The target was the phosphatase NudJ from Gammaproteobacteria, and the binder was an 83-residue minibinder.

Target sequence: MVWKPNVTVAAVVEHDGRYLLVEEVIEGRRVFNQPAGHLEPGESLPDAARREVREETGWAFEPEALVAVQLLPVSDALTFLRFTFCGNVHDHRPGQPLDEGIVATHWLTRAEIEDRRKRLRSPLVLDSVHAYESGQRCPLSLLRHYP

Starting binder sequence: SNLTPAEAEAKYKELVSLVAAGKLEGDYDLISFILNFLERNPEYAGRFIKEAKASSDLRFSLLLYFPSYKEMMRYLRDVEAKQ

Predicted starting complex, target first:
Amino acid sequence: MVWKPNVTVAAVVEHDGRYLLVEEVIEGRRVFNQPAGHLEPGESLPDAARREVREETGWAFEPEALVAVQLLPVSDALTFLRFTFCGNVHDHRPGQPLDEGIVATHWLTRAEIEDRRKRLRSPLVLDSVHAYESGQRCPLSLLRHYP
Amino acid sequence: SNLTPAEAEAKYKELVSLVAAGKLEGDYDLISFILNFLERNPEYAGRFIKEAKASSDLRFSLLLYFPSYKEMMRYLRDVEAKQ
């Protein structure tokens, strides 16, 4: 069997010093994350990010740059390869049904995210914010899709 | 691993207890330890699946590091199938 990572996408969306986060309930407990999820068959990486932000927050997301590619080994057989984008949102649909488990969206400062460190779903949330704040950007033209 | 059966049993119980406690935010070391233990000792995978189905605390701790319950259970079944 050929070893393969799990490919995911995520979005860092910043407006006036505040970052878009989602609040979800897992086993009755409230946790915080960036909009994120798996790449699906047939999707480009930017399209997966657009889909996940819409599904989890009700915002249309326009990716502008790649902030990080994060390789997170969890075990010998389980590794995540995450493509984290930055960009802007528009066209909020406040009545749109969100993904199961999502209970709210929030615009949080970095300090407010840090205050929630024990309730963040992933160490990659703060890592992504730090990468974004450092000015790290790769053009989306680096990402080639062959449908 | 070259653990004796008694050592493996003791290690399994320790790791499951620590994971169910859920006290360490972002502690991939703890999750890494239990998942690597199961991969190296797949005879424990079936037992672990039963315990995860029965324990909300254990599910919560694992689900911090998996994208969904479905993905978590698929992984565990694949480990079990390797024994």

Every structure and every effect described here was computed with a structure prediction model, and none was measured.

The first mutant combined two swaps, E25I and D57N. In the starting design, the binder's Glu25, in the loop before helix 2, made only marginal contact with the target's Lys118. Its Asp57, on helix 4, formed a salt bridge with the target's Arg29. Grafting E25I and D57N onto the starting design was predicted to loosen its grip on the target by a large margin, so neither swap was kept. Asn57 still hydrogen-bonded to Arg29, but Ile25 had no steady contact. A likely reason is that asparagine carries no charge and could not replace the salt bridge, although E25I may have contributed.

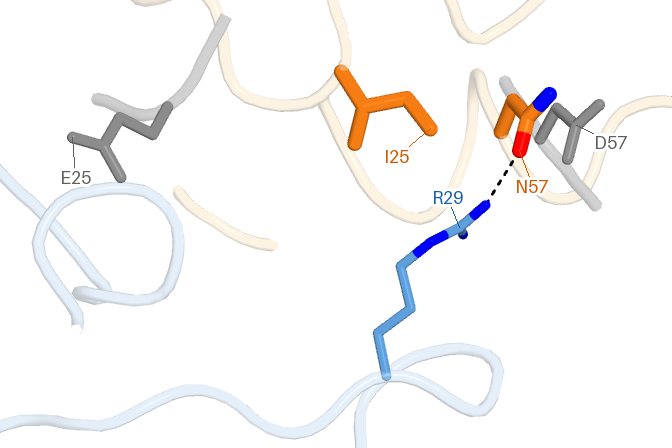
Close-up of E25I and D57N with the old binder laid onto the new pose, showing the old side chains in gray, the new ones in orange and the target's Arg29 in blue. Each close-up shows one of several predicted models, with close polar atoms joined by dashes; the discussion ignores those that don't recur across predictions.

The next mutant carried E9K and E25D, again on the starting design. Glu9, on helix 1, had no steady contact with the target, and Glu25 had only its slight contact with Lys118. With E9K and E25D on the binder, predicted binding was far up vs. the starting design, and both swaps were carried forward. Lys9 remained clear of the target, while Asp25 now lay near Arg29, though only marginally. Elsewhere, the binder's Leu64 came to rest against the target's Arg121, and its Tyr65 against Val74. These new contacts may account for part of the gain, but how the two swaps produced them was not evident.

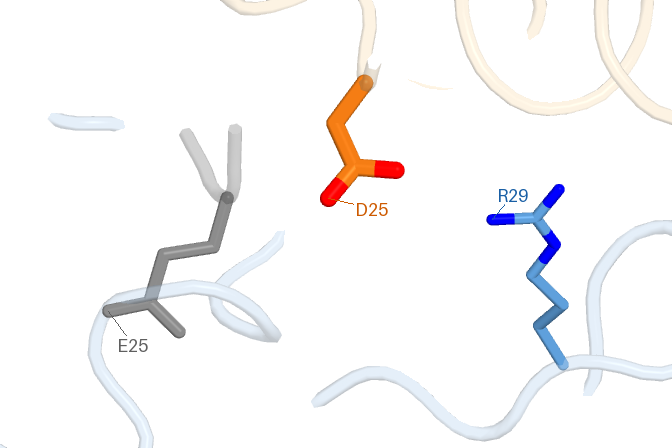
Close-up of E25D with the old binder laid onto the new pose, with the target's Arg29 drawn.

Three swaps, D57S, Y65H and F66M, were then made together on the best design so far. Asp57 held its salt bridge with Arg29, and Tyr65, also on helix 4, lay against Val74. Phe66, in the loop after that helix, covered the target's Leu78 and hydrogen-bonded to Arg121 through its own backbone. Carrying D57S, Y65H and F66M, the complex with the target was predicted to be far less stable than the best design so far, which was retained. The model did not settle on a reliable pose, so no new contacts can be described. The loss of the charge at position 57 is one plausible cause, since serine cannot form a salt bridge.

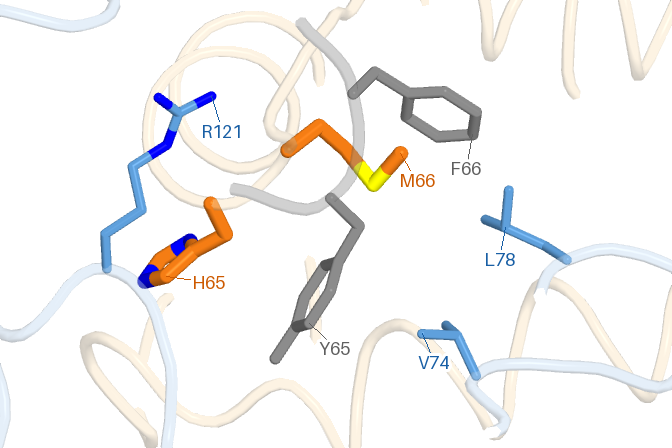
Close-up of Y65H and F66M with the mutant laid onto the earlier design's pose, with the target's Val74, Leu78 and Arg121 drawn.

The following mutant paired F37V with A52V. Phe37 sat on helix 2 and Ala52 on helix 3, and neither had a steady contact with the target. Grafting F37V and A52V onto the best design so far was predicted to leave its grip on the target about the same, and the pair was not adopted. Both valines also stayed clear of the target, which is consistent with the small effect.

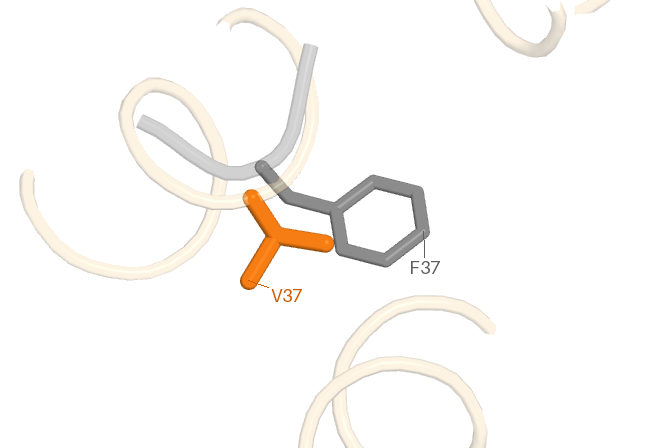
Close-up of F37V, where no target residue is close enough to be drawn.

L30V, F37V and R47E were tested next as a set. Leu30 and Phe37 were on helix 2 and Arg47 on helix 3, all without steady contact with the target. With the three swaps on the binder, predicted binding was up vs. the best design so far, by a clear but not a large step, and all three were carried forward. None of the new side chains touched the target either. The only contact gained was a hydrogen bond from the backbone of Leu64 to Arg121, some way from the swaps. The contacts do not explain the improvement, and no single swap can be credited with it.

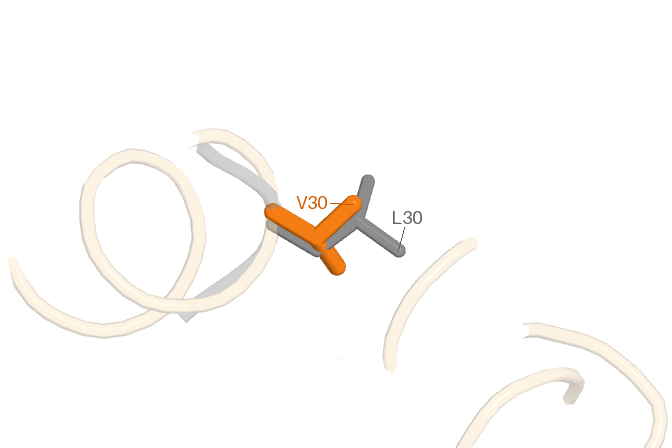
Close-up of L30V, where no target residue is close enough to be drawn.

D25L and L63P formed the next mutant. Asp25 now made a faint contact with Lys118. Leu63, on helix 4, lay against the target's Ile26 and Glu27 and hydrogen-bonded to Arg121 through its backbone. Carrying D25L and L63P, the complex with the target was predicted to be far less stable than the best design so far, and both swaps were dropped. Leu25 had no steady contact, and Pro63 kept only a trace of contact with Arg121. The nearby Ser56 lost its hydrogen bond to Glu27, although Pro67 gained contact with Phe80. Proline fits poorly within a helix, which probably disturbed this segment.

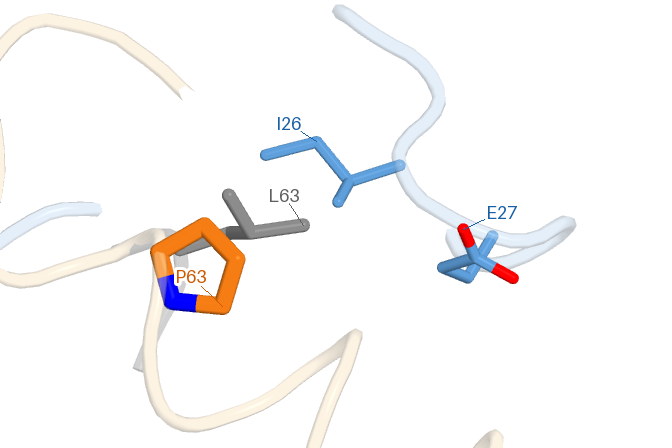
Close-up of L63P, with the target's Ile26 and Glu27 drawn.

Y28V and L63W were then combined. Tyr28, on helix 2, lay against the target's Leu72, Pro73 and Val74, and its side chain hydrogen-bonded to the backbone of Pro73. Leu63 had the contacts already described. Grafting Y28V and L63W onto the best design so far was predicted to loosen its grip on the target severely, and the design stayed as it was. Val28 retained only slight contact with Pro73. Trp63 still met Ile26 and kept the backbone hydrogen bond to Arg121, but no longer covered Glu27. Valine is smaller than tyrosine and has no hydroxyl group, which may explain much of the loss at position 28.

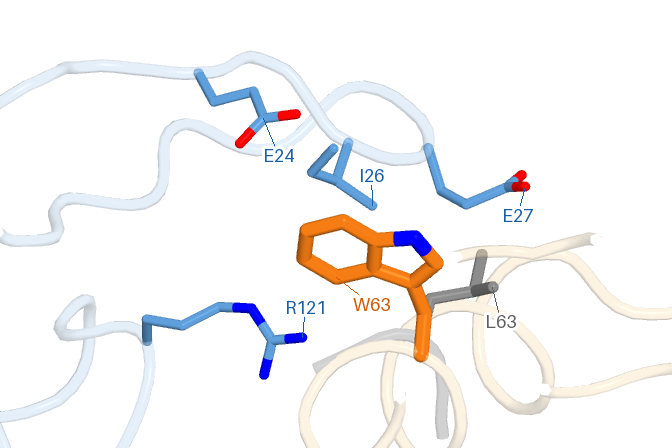
Close-up of L63W, with the target's Glu24, Ile26, Glu27 and Arg121 drawn.

The next mutant joined R40P to L63Y. Arg40, on helix 2, formed a salt bridge with the target's Asp76, and Leu63 touched Ile26, Glu27 and Arg121 as before. With R40P and L63Y on the binder, predicted binding was far down vs. the best design so far, and neither swap was kept. The predicted pose was too uncertain for its contacts to be read. A proline within helix 2 may have disrupted the helix that carries many of the binder's contacts, but the contribution of L63Y could not be separated.

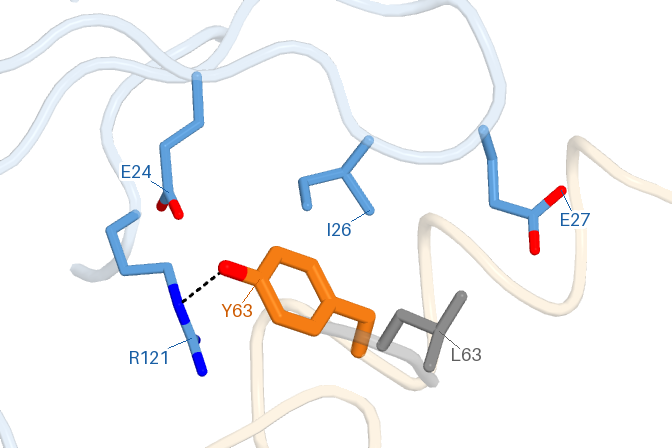
Close-up of L63Y, with the target's Glu24, Ile26, Glu27 and Arg121 drawn.

I49M, F60E and L64R came next. Ile49, on helix 3, had no steady contact with the target. Phe60, on helix 4, lay across Ile26, Glu27, Arg29 and Val31, while Leu64 contacted Arg121 with its side chain and hydrogen-bonded to it through its backbone. Carrying these three swaps, the complex with the target was predicted to be far less stable than the best design so far, which was left unaltered. Again, no dependable pose emerged. One probable contributor was F60E, which placed a charged side chain where an aromatic one had met the nonpolar Ile26 and Val31.

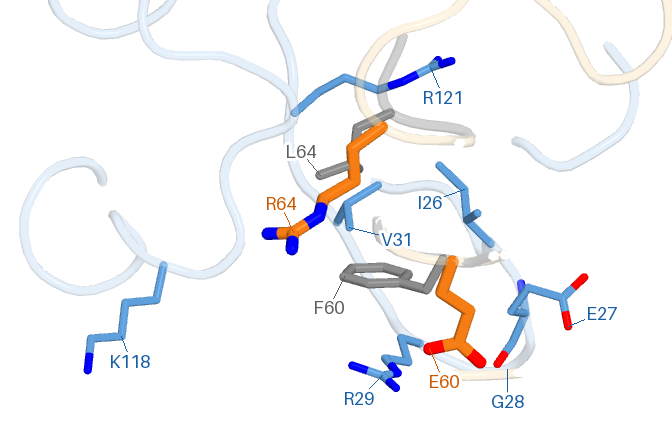
Close-up of F60E and L64R with the mutant laid onto the earlier design's pose, with the target's Ile26, Glu27, Gly28, Arg29, Val31, Lys118 and Arg121 drawn.

E39R was paired with S56A. Glu39, on helix 2, hydrogen-bonded to the target's Ser75 and to the backbone of Asp76 and Ala77. It also touched Ala77, despite having the like-charged Asp76 close by. Ser56, on helix 4, hydrogen-bonded to Glu27. Grafting E39R and S56A onto the best design so far was predicted to loosen its grip on the target by a wide margin, and both were discarded. Arg39 kept only the contact with Ala77, and Ala56 merely grazed Glu27. The binder's Ser32 gained contact with Val74 and its Tyr75 a hydrogen bond to Ser75, but Phe66 lost its backbone hydrogen bond to Arg121. The loss of Glu39's hydrogen bonds is the likeliest explanation.

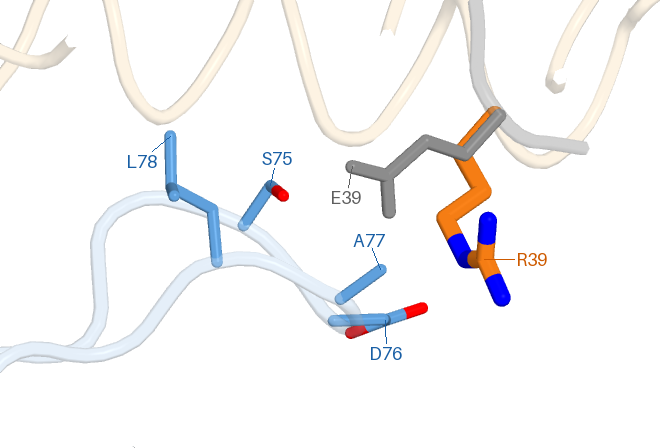
Close-up of E39R, with the target's Ser75, Asp76, Ala77 and Leu78 drawn.

The next pair was R59H and L63E. Arg59, on helix 4, lay against Glu27 and formed a salt bridge with it, next to the contacts of Leu63 with Ile26, Glu27 and Arg121. With R59H and L63E on the binder, predicted binding was plainly down vs. the best design so far, and the swaps were not retained. His59 still touched and hydrogen-bonded to Glu27. Glu63 kept Ile26 and the backbone hydrogen bond to Arg121. Leu64 gained contact with Val31 and Pro67 with Phe80, whereas Tyr65 lost Val74. Histidine is often uncharged near neutral pH, so the missing salt bridge may have contributed.

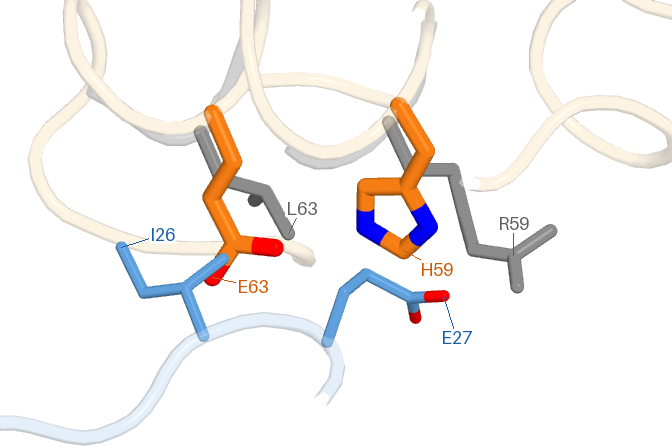
Close-up of R59H and L63E, with the target's Ile26 and Glu27 drawn.

S32L, E39H and L63P made up the following mutant. The side chain of Ser32, on helix 2, hydrogen-bonded to the backbone of Val74. Glu39 held its hydrogen bonds to Ser75, Asp76 and Ala77, and Leu63 its place by Ile26, Glu27 and Arg121. Carrying S32L, E39H and L63P, the complex with the target was predicted to be far less stable than the best design so far, which stood. The pose could not be trusted, so the fate of each contact is unknown. Leucine has no polar group with which to replace the hydrogen bond of Ser32, a probable but not isolated part of the loss.

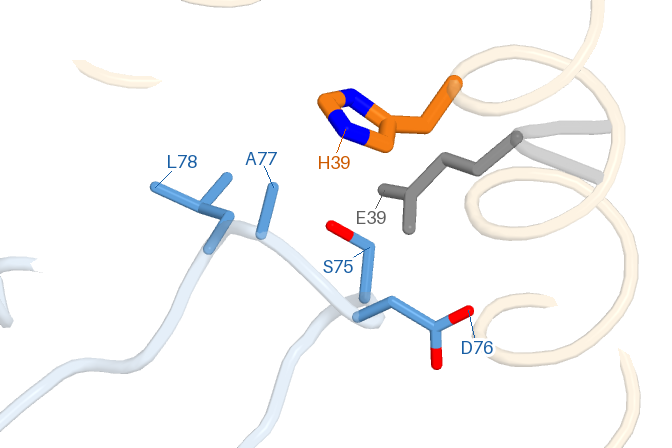
Close-up of E39H, with the target's Ser75, Asp76, Ala77 and Leu78 drawn.

The next set was S32D, E39Q and F66Q. Ser32 and Glu39 had the hydrogen bonds just described, and Phe66 covered Leu78 and hydrogen-bonded to Arg121 through its backbone. Grafting the three onto the best design so far was predicted to loosen its grip on the target greatly, and none was kept. No reliable pose was obtained. Glutamine is polar and lacks an aromatic ring, so it probably made a poor partner for the nonpolar Leu78, but the three effects cannot be told apart.

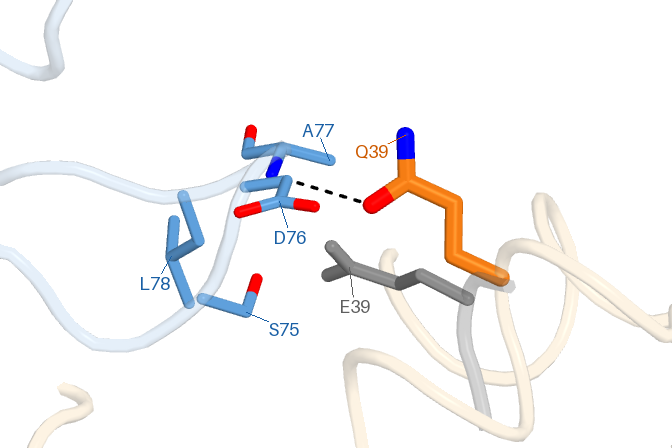
Close-up of E39Q, with the target's Ser75, Asp76, Ala77 and Leu78 drawn.

N36T, R40K and F60H were then introduced together. Asn36, on helix 2, lay against Ser75 and its side chain hydrogen-bonded to the backbone of Asp76. Arg40 had its salt bridge with Asp76, and Phe60 its broad contact with Ile26, Glu27, Arg29 and Val31. With N36T, R40K and F60H on the binder, predicted binding was about flat vs. the best design so far, and the swaps were not taken up. Thr36 made only light contact with Val74 and Ser75, and Lys40 none that was steady. His60 lay against Arg29 and hydrogen-bonded to the backbone of Ile26, and Ser32 gained contact with Val74. The new contacts may have offset the lost ones, but the contacts alone do not show why the balance came out even.

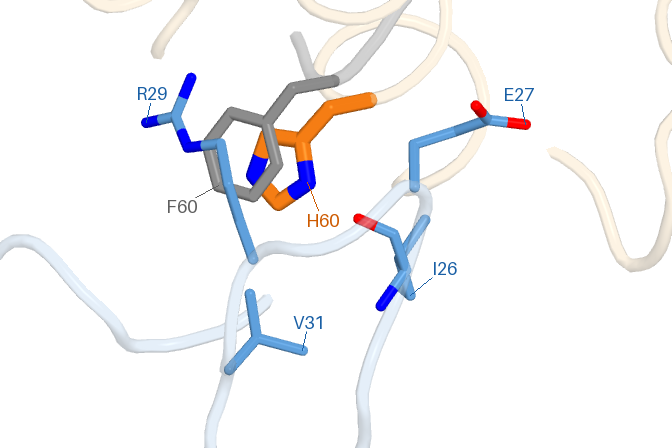
Close-up of F60H, with the target's Ile26, Glu27, Arg29 and Val31 drawn.

R59Y, L64M and Y75R followed. Arg59 formed its salt bridge with Glu27, and Leu64 met Arg121 through both side chain and backbone. Tyr75, on helix 5, made light contact with Ser75, Ala77 and Leu78. Carrying R59Y, L64M and Y75R, the complex with the target was predicted to be far less stable than the best design so far, and all three were rejected. The pose was again unreliable. Tyrosine has no positive charge to pair with Glu27, which may have been one cause among several.

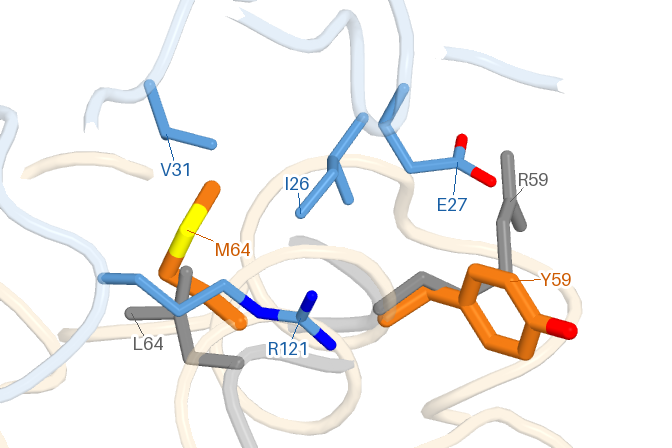
Close-up of R59Y and L64M with the mutant laid onto the earlier design's pose, with the target's Ile26, Glu27, Val31 and Arg121 drawn.

The next mutant carried Y28W and S56R. Tyr28 lay against Leu72, Pro73 and Val74 and hydrogen-bonded to the backbone of Pro73, while Ser56 hydrogen-bonded to Glu27. Grafting Y28W and S56R onto the best design so far was predicted to loosen its grip on the target, plainly though not drastically, and neither was kept. Trp28 touched only Leu72. Arg56 formed a salt bridge with Glu27 and a hydrogen bond to its backbone. The added charge pairing evidently did not compensate in the prediction, perhaps because tryptophan lacks the hydroxyl group of tyrosine.

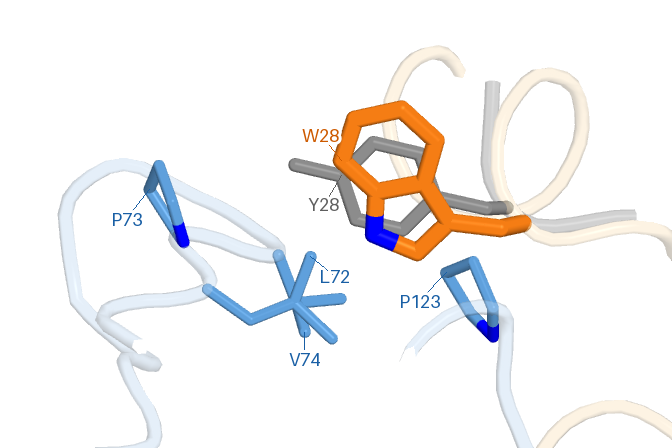
Close-up of Y28W, with the target's Leu72, Pro73, Val74 and Pro123 drawn.

E14R, F60Y and K70E were examined next. Glu14, on helix 1, and Lys70, on helix 5, had no steady contact with the target, whereas Phe60 covered Ile26, Glu27, Arg29 and Val31. With these swaps on the binder, predicted binding was about flat vs. the best design so far, which was not changed. Tyr60 touched the same four residues, and Arg14 and Glu70 remained clear of the target. Tyrosine keeps the aromatic ring, which probably explains why position 60 tolerated it.

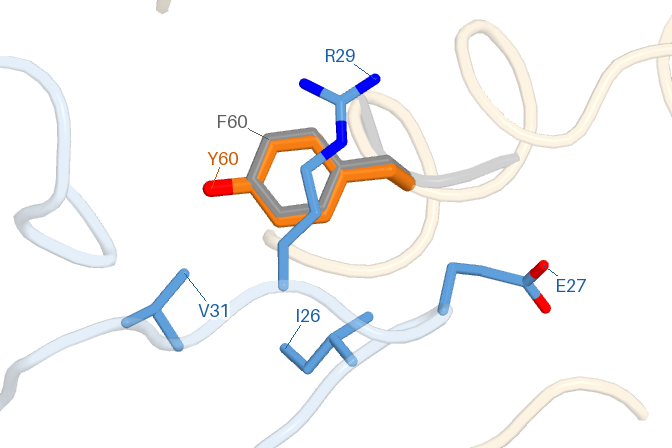
Close-up of F60Y, with the target's Ile26, Glu27, Arg29 and Val31 drawn.

D25E, which restored the starting residue at position 25, was combined with L35R. Asp25 had its faint contact with Lys118, and Leu35, on helix 2, lightly touched Val74, Ser75 and Leu78. Carrying D25E and L35R, the complex with the target was predicted to be far less stable than the best design so far, and both were dropped. Glu25 now lay against Lys118, and Arg35 against Ser75 and Leu78. However, Phe66 lost its backbone hydrogen bond to Arg121, and Pro67 its contact with His38. A charged arginine beside the nonpolar Leu78 was probably unfavorable, although D25E was not tested separately.

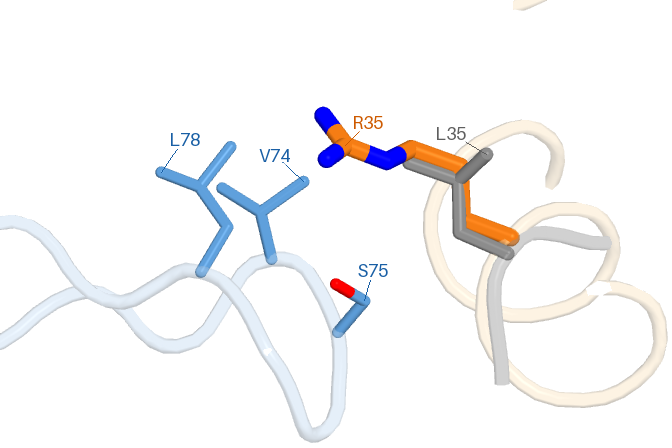
Close-up of L35R, with the target's Val74, Ser75 and Leu78 drawn.

E39A and L64I were made together on the same design. Glu39 hydrogen-bonded to Ser75 and to the backbone of Asp76 and Ala77, and Leu64 met Arg121 through side chain and backbone. Grafting E39A and L64I onto the best design so far was predicted to loosen its grip on the target by a large margin, and neither was kept. Ala39 had no steady contact, whereas Ile64 preserved both contacts of Leu64. Leu35 gained contact with Ser75, and Tyr75 with Ser75 and Ala77. The loss of Glu39's polar side chain is therefore the more likely cause.

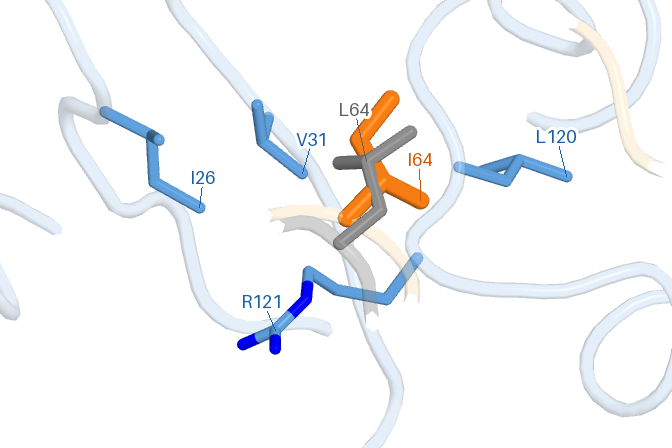
Close-up of L64I, with the target's Ile26, Val31, Leu120 and Arg121 drawn.

No further mutants were made. The overall best was the starting design with E9K, E25D, L30V, F37V and R47E, and its predicted binding was far stronger than that of the starting design.

Final binder sequence: SNLTPAEAKAKYKELVSLVAAGKLDGDYDVISFILNVLERNPEYAGEFIKEAKASSDLRFSLLLYFPSYKEMMRYLRDVEAKQ

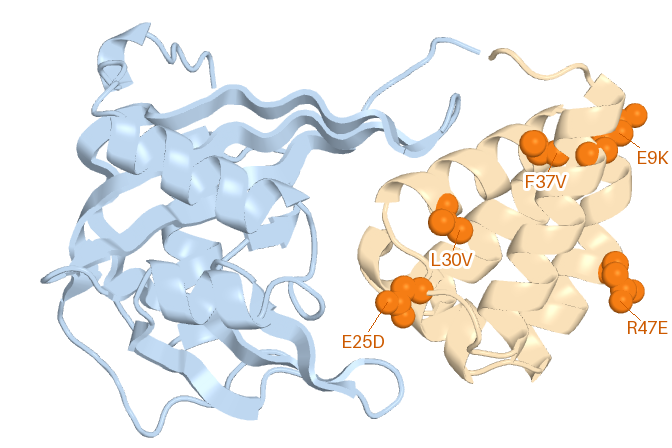
The whole final complex, with the target in pale blue, the binder in pale orange and the side chains that differ from the start as orange spheres.

Taken together, the predictions favor a binder that meets this target mainly with two helices and the loop that follows the second. On helix 2, position 28 favored tyrosine, which combines an aromatic ring against Leu72, Pro73 and Val74 with a hydrogen bond to the backbone of Pro73; valine and tryptophan both appeared in weaker mutants. Position 39 favored glutamate, whose hydrogen bonds reach Ser75, Asp76 and Ala77. Arginine, histidine, glutamine and alanine there all accompanied large predicted losses. Ser32 supplied a small polar group for the backbone of Val74, and neither leucine nor aspartate appeared in a successful replacement. Position 35 seemed better served by a nonpolar side chain than by arginine.

On helix 4, the charges of the target called for opposite charges on the binder: Asp57 facing Arg29, and Arg59 facing Glu27. Position 60 favored an aromatic residue over Ile26 and Val31. Tyrosine and histidine were tolerated in their combinations, whereas glutamate appeared in a much weaker one. Leu63 was best left alone, as proline, tryptophan, tyrosine and glutamate all came with predicted losses. In the loop, Phe66 suited Leu78, and both methionine and glutamine accompanied large losses.

Some contacts seemed less critical. Asn36 and Arg40 lost most of their contacts in a mutant that was predicted to bind about as well, so their polar groups may be dispensable, at least in that combination. Proline within either helix is best avoided. Most of these swaps were tested in company, so the lessons for single positions remain tentative.

Finally, both predicted improvements came from swaps at positions with little or no steady contact with the target. The predictions therefore favor preserving the contacting side chains and seeking gains around them, although the contacts do not reveal how those gains arose.